Researcher: The target is a VOC domain-containing protein from Eubacteriales: MIIGIDHVGIAVKNLEKTLSLHRDVLGLEVKRDIMNIEDQKMRNVLIKVGDSSFEIMEPTDPASAVAKYIEAKGEGVQHISLKVDNIEETIARFKEKGIIFTSEKPLQYGNVKVIFAHPKSTGGILFEFCERAE
The starting minibinder is: MRRRRRRRRRLQRRFRRALERVASKFPPEAVEAFLEDIEDPDNYPGADILLDNVFRHILTEEEYEELREIYEEIVRVARE

The two are predicted to dock like this:
């Protein structure tokens, strides 16, 4: 079952400016400071929003998916990650209801199992589903 | 415009052939969806994310790089 929003991925042109807005104007807490994510050619920061997070993503190279998103769609929400209590059960249940998952099994990202639903099956929004160990 | 359209169709066929060689690694309905993505520029942002976060984790480096290269050419031609 879906038990909450894990995070919202937001594509931006200027990470420091966006961080200053969220931290200094909106009063939100930084959960994890700015990191370089070389594999995805971006920098990101995680900002705590209740039991969820904003993942603010800035491209470091025009070839990155984040850069291409901004070029095509402008700055904004790029994806939404939904927290689930049992990812295998969720996949089976939602597949029966017409959700198109992009892999047969969850992918492993550190201690997190992740699977993406193709946007054509979710109203044009890129949804990710995650189950965190512990 | 006519020359651009022909080049774009050739690139889409190359992408289809490359994806079909690895299609058994994906759900069949996802393969159909990936093929549709390269036909409509509105789908490119989602396709980029899936290439980075799904294809890269499922495919060998060589398979991923081939699909990525063809996709990048499709995007480039669509911008022209």

Modeller: All structures and binding outcomes here are computational predictions, not measurements.

Researcher: Does P27A+E36Q strengthen or weaken the complex?

Modeller: It is predicted to weaken it. In the starting design, binder Pro27 rests against target Ser103 and Glu104, while binder Glu36 forms a salt bridge with target Lys120. The mutant cannot be placed reliably. Losing either the ring or the charge could be responsible. The starting design remains the incumbent.

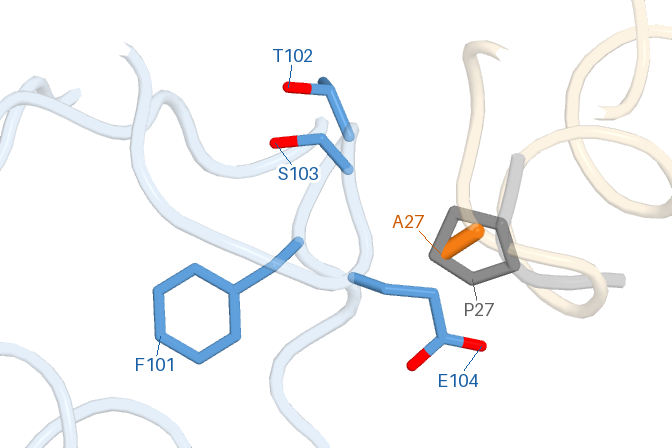
P27A beside target Phe101, Thr102, Ser103 and Glu104, with the old side chain gray, the new one orange and target residues blue. These views use one predicted model apiece and draw its polar contacts as dashes; some don't hold up in repeat predictions, and the text doesn't count them.

Researcher: Is N53R worth synthesizing for tighter binding?

Modeller: Yes, the prediction favors it. Binder Arg53, in the third helix, keeps asparagine's backbone hydrogen bond with target Tyr109 and its contact with Phe116, but drops the hydrogen bond to target Gln40. Its length and charge may suit a site near target Glu128, though no new contact explains the gain. This becomes the incumbent.

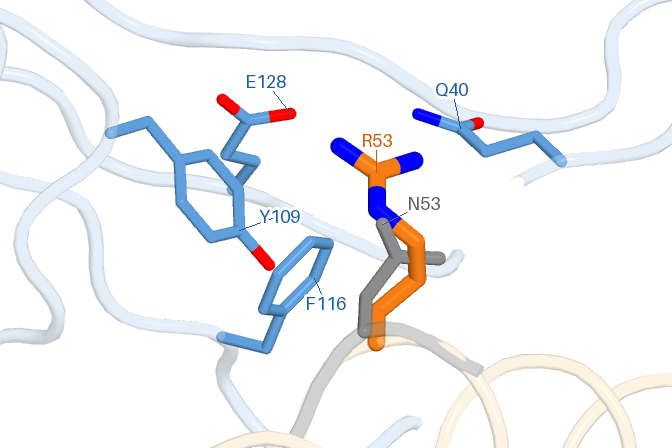
N53R with target Gln40, Tyr109, Phe116 and Glu128.

Researcher: What's the likely effect of I49L?

Modeller: A predicted loss in binding. Either side chain at this third-helix position meets target Gln78 and Leu126, and binder Arg53 even gains a hydrogen bond to target Gln40. The contacts don't explain the loss; isoleucine's branching may simply fit better. Ile49 stays.

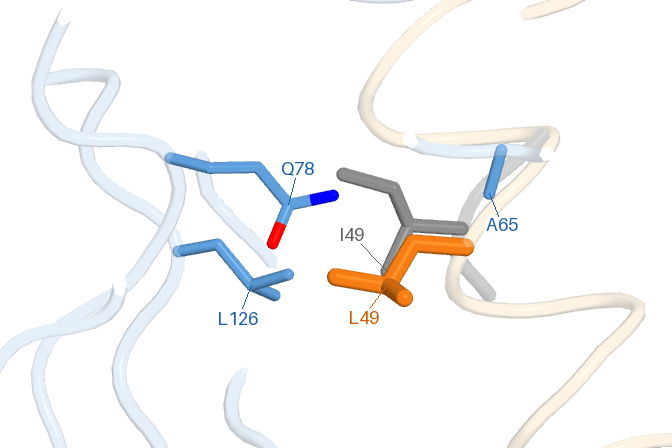
I49L with target Ala65, Gln78 and Leu126.

Researcher: Is the interaction likely to be reinforced by D42R?

Modeller: No, it is likely left as is. Binder residue 42 only grazes target Lys73 with either charge, so it is probably too peripheral for the reversal to matter. The incumbent stands.

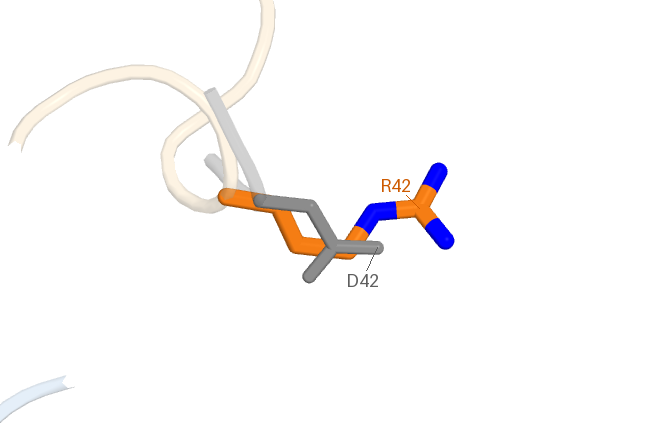
D42R, with no target residue close enough to draw.

Researcher: Describe the change in predicted affinity from I58R.

Modeller: Predicted affinity falls sharply. Binder Ile58, in the third helix, lies against target Ser103 and Leu107, and with arginine no dependable binding arrangement emerges. A long, charged side chain probably suits this partly nonpolar patch poorly. Ile58 is kept.

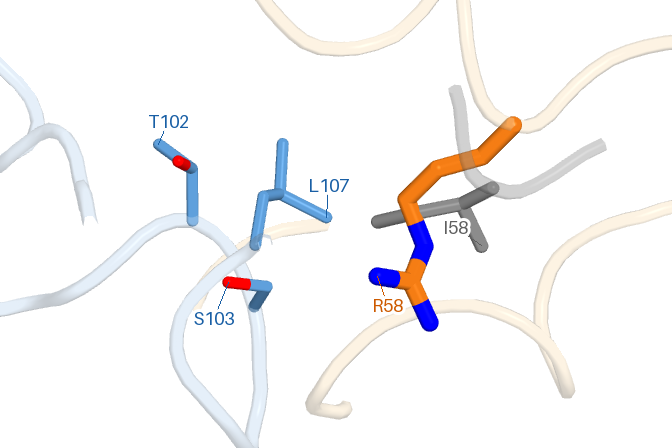
I58R with target Thr102, Ser103 and Leu107.

Researcher: Does F26W+D42N strengthen or weaken the complex?

Modeller: It weakens it greatly in the prediction, leaving the binder's placement uncertain. Beforehand, binder loop residue Phe26 just brushes target Thr102 and Glu104, and binder Asp42 skims target Lys73. Since position 42 tolerates arginine, the bulkier tryptophan is the likelier culprit, but neither replacement is isolated. Both are dropped.

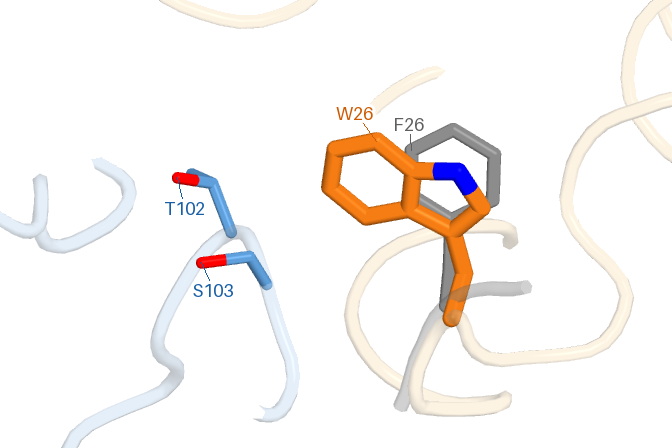
F26W with target Thr102 and Ser103.

Researcher: Is P27Q worth making?

Modeller: No, it is expected to bind far worse. Binder Gln27 gives up proline's contact with target Ser103 but hydrogen-bonds to target Lys95 and Glu104, touches Phe101 and pairs backbones with Thr102. Elsewhere, binder Asp52 gains target Ala65, while binder Pro45, Arg53 and His57 lose links to target Tyr69, Tyr109 and Leu107, respectively. Proline's rigidity may hold the loop so that the third helix seats properly. Pro27 stays.

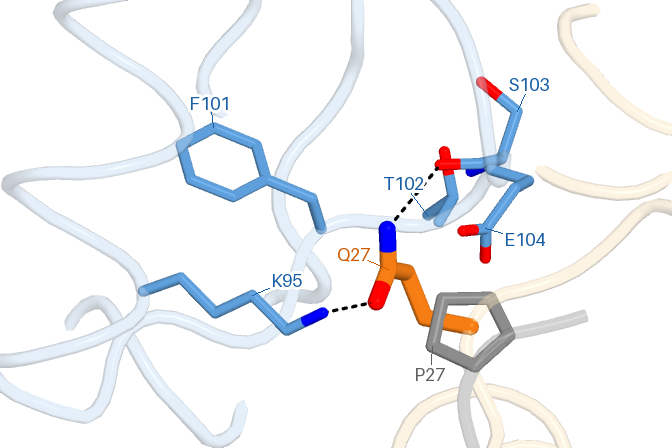
P27Q with target Lys95, Phe101, Thr102, Ser103 and Glu104.

Researcher: What's the likely effect of D37Y?

Modeller: Likely a loss in binding. Binder Asp37, in the second helix, hydrogen-bonds to target His118. Tyrosine instead leans on target His118 and Pro119, while binder Ala33 loses target Lys120, and binder Phe34 loses target Thr102 and His118. The large ring may push the helix away. The incumbent is unchanged.

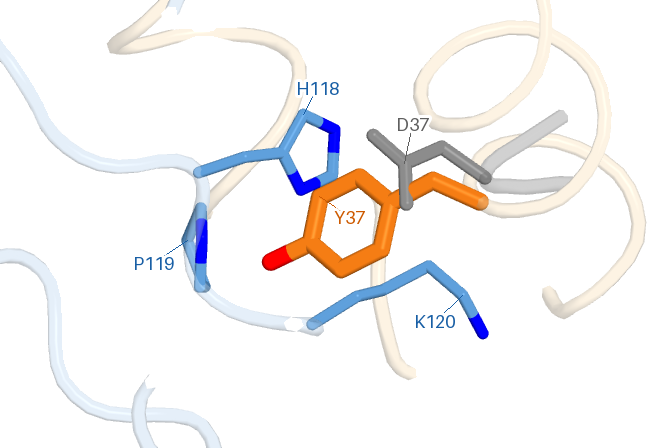
D37Y with target His118, Pro119 and Lys120.

Researcher: Is the interaction likely to be reinforced by P45G?

Modeller: No, predicted binding is about the same. Binder Pro45, in the third helix, nestles against target Tyr69, Ala72 and Lys73, whereas glycine only skims target Ala65, Lys68 and Tyr69. Binder Arg79 gains packing against target Glu71. The proline's contacts appear dispensable, but the replacement is not carried forward.

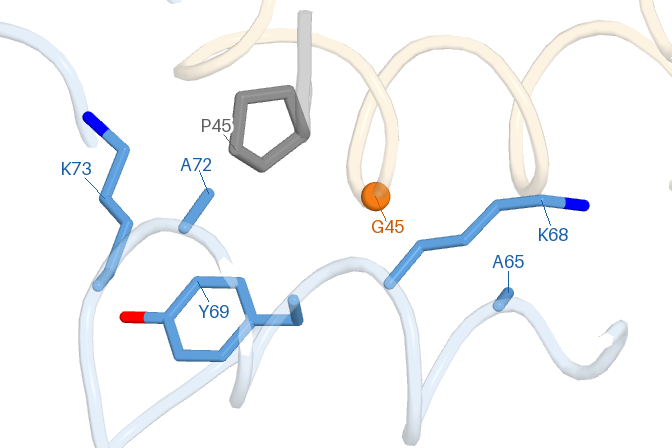
P45G with target Ala65, Lys68, Tyr69, Ala72 and Lys73.

Researcher: How does predicted affinity change with G46F?

Modeller: It rises. Binder Gly46 has no lasting contact, but phenylalanine reaches from the third helix to target Lys73, Pro119 and Leu126, and binder Asp37 settles against target His118. The ring probably fills vacant space, burying nonpolar surface that includes the lysine's carbon chain. Phe46 joins Arg53 in the incumbent.

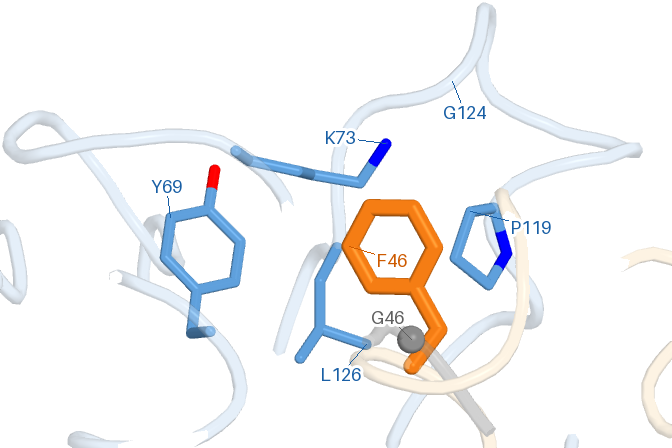
G46F with target Tyr69, Lys73, Pro119, Gly124 and Leu126.

Researcher: Does P45E strengthen or weaken the complex?

Modeller: It is predicted to weaken it greatly. Binder Glu45 trades proline's contact with target Ala72 for Lys68, keeps Tyr69 and forms a salt bridge with Lys73. Binder His57 gains a hydrogen bond to target Tyr109, but binder Phe46 loses target Lys73. Glycine was tolerated before Phe46 arrived, so the trouble may be glutamate drawing the lysine away from that ring. Pro45 remains.

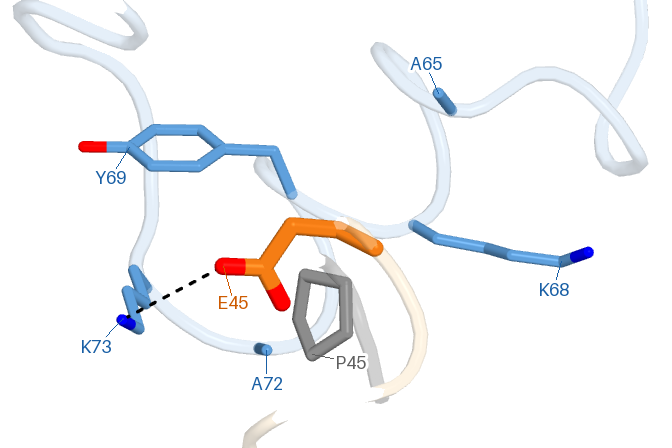
P45E with target Ala65, Lys68, Tyr69, Ala72 and Lys73.

Researcher: Is E29Y+I49M worth synthesizing?

Modeller: No, it probably binds much worse. In the second helix, binder Tyr29 keeps glutamate's contact with target Ile100 and adds Lys95. Binder Met49 retains target Leu126 but exchanges Gln78 for Phe116. Binder Phe46 shifts from target Lys73 to His118, which binder Phe34 loses. This rearrangement may be costly, though neither replacement can be blamed alone. Neither is kept.

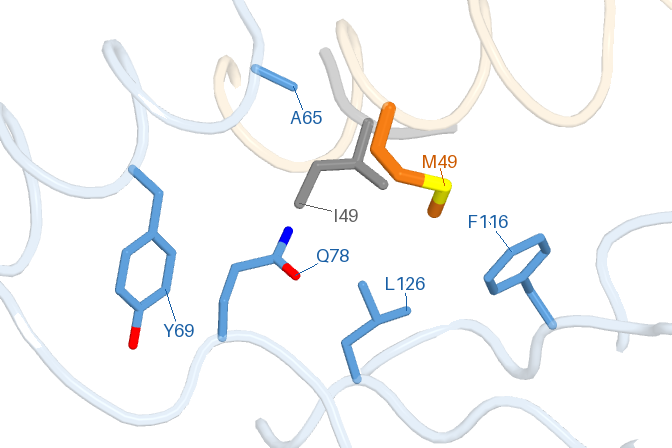
I49M with target Ala65, Tyr69, Gln78, Phe116 and Leu126.

Researcher: What's the likely effect of E36P?

Modeller: A large predicted loss. Binder Glu36's salt bridge to target Lys120 disappears, and proline makes no stable contact. Binder Ala30 gains target Thr102 and binder Ala33 gains a backbone hydrogen bond to target His118, while binder Asp37 loses packing there. Proline may also distort the second helix, so the cost need not come from charge alone. Glu36 stays.

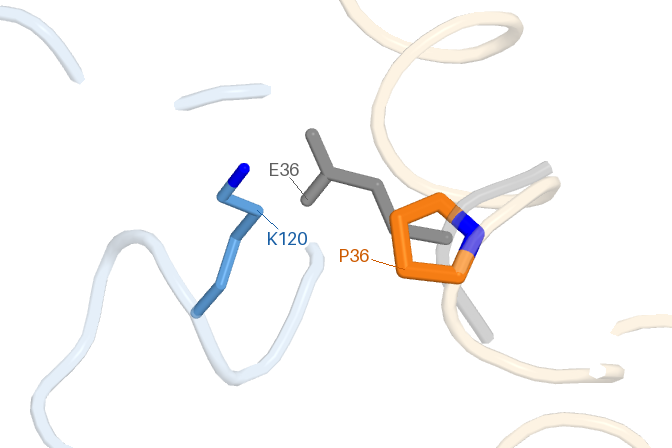
E36P with target Lys120.

Researcher: Is the interaction likely to be reinforced by A33P?

Modeller: No, it is likely left as is. Binder Pro33 keeps alanine's contact with target His118 and adds Lys120, while binder Ile58 loses target Leu107. Proline is probably easier to accommodate at this earlier point in the second helix. The incumbent stands.

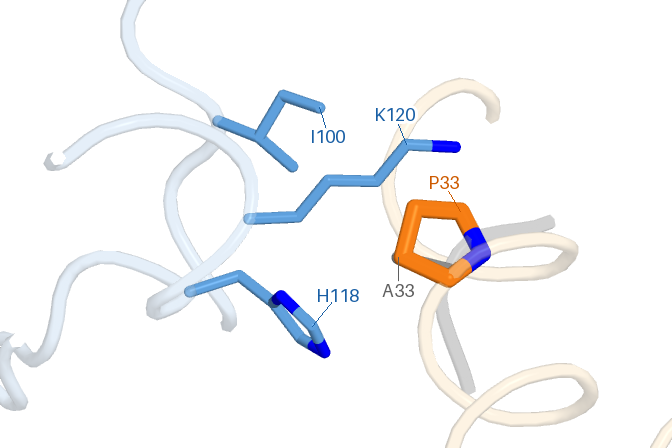
A33P with target Ile100, His118 and Lys120.

Researcher: Describe the change in predicted affinity from Y71F+R79N.

Modeller: Predicted affinity rises. Both positions are in the binder's fourth helix. Neither tyrosine nor phenylalanine at 71 steadily touches the target, and binder Asn79 gives up arginine's salt bridge to target Glu71 with nothing in return. The contacts don't account for the gain, and neither replacement can be credited separately. Both enter the incumbent.

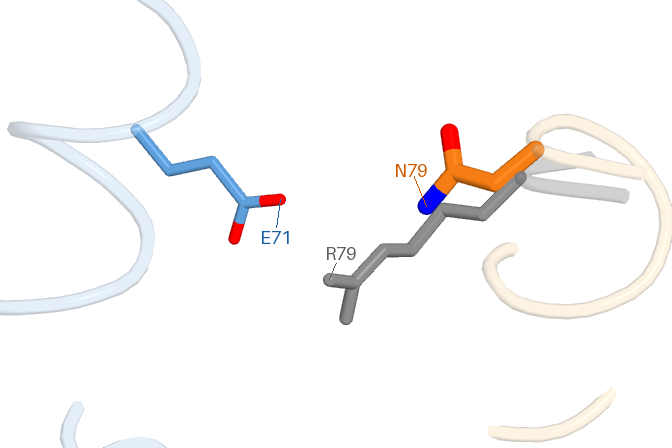
R79N with target Glu71.

Researcher: Does A33L strengthen or weaken the complex?

Modeller: Neither, by the prediction. Binder Leu33 keeps alanine's contacts with target His118 and Lys120 and reaches Ile100, while binder Pro45 loses target Lys73. The site seems to accept extra bulk without rewarding it. Ala33 stays.

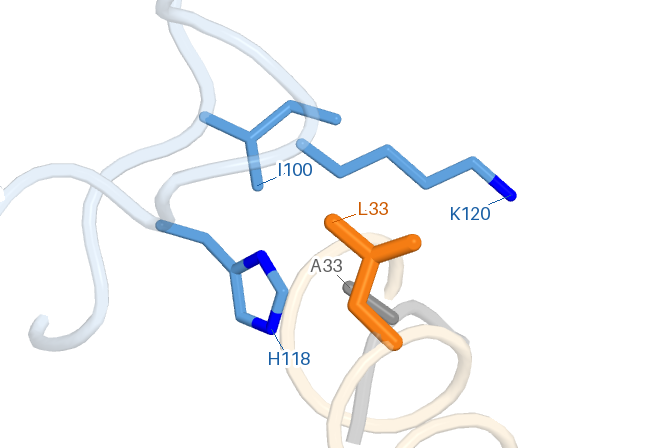
A33L with target Ile100, His118 and Lys120.

Researcher: Which design is best overall?

Modeller: The one carrying G46F+N53R+Y71F+R79N, which has a confidently modelled interface and is predicted to bind far better than the start.
Its sequence is: MRRRRRRRRRLQRRFRRALERVASKFPPEAVEAFLEDIEDPDNYPFADILLDRVFRHILTEEEYEELREIFEEIVRVANE

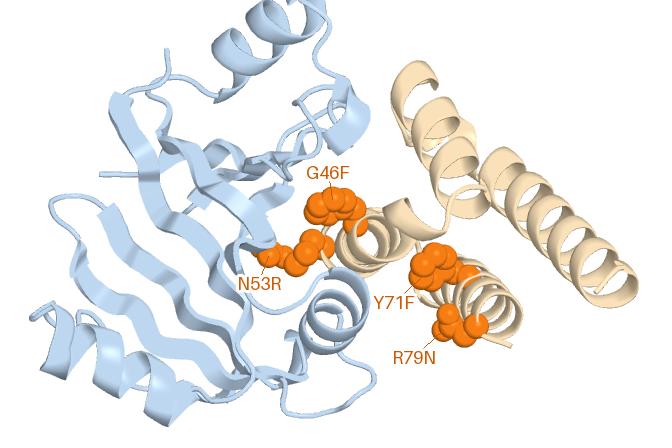
The final complex, with the target pale blue, the binder pale orange and side chains that differ from the start as orange spheres.

Researcher: What does this target want from a binder?

Modeller: The predictions favor a largely nonpolar third helix: Phe46 against target Tyr69, Lys73, Pro119 and Leu126; isoleucine at 49 against target Gln78 and Leu126; and Ile58 against target Ser103 and Leu107. Arginine is preferred to asparagine at 53, beside target Tyr109 and Phe116. Binder Phe34, Leu50 and Val54 cover target Thr102 and nearby His118 or Phe116, and binder His57 meets target Leu107 and Tyr109, though these positions are untested.

They also favor a rigid Pro27 and acidic Glu36 and Asp37 facing target Lys120 and His118. Binder Phe71 and Asn79 help as a pair, while positions 33 and 42 tolerate some variation. They disfavor arginine at 58, glutamate at 45, tyrosine at 37 and proline at 36. A new hydrogen bond or salt bridge is no assurance of better predicted binding, especially when existing packing is lost.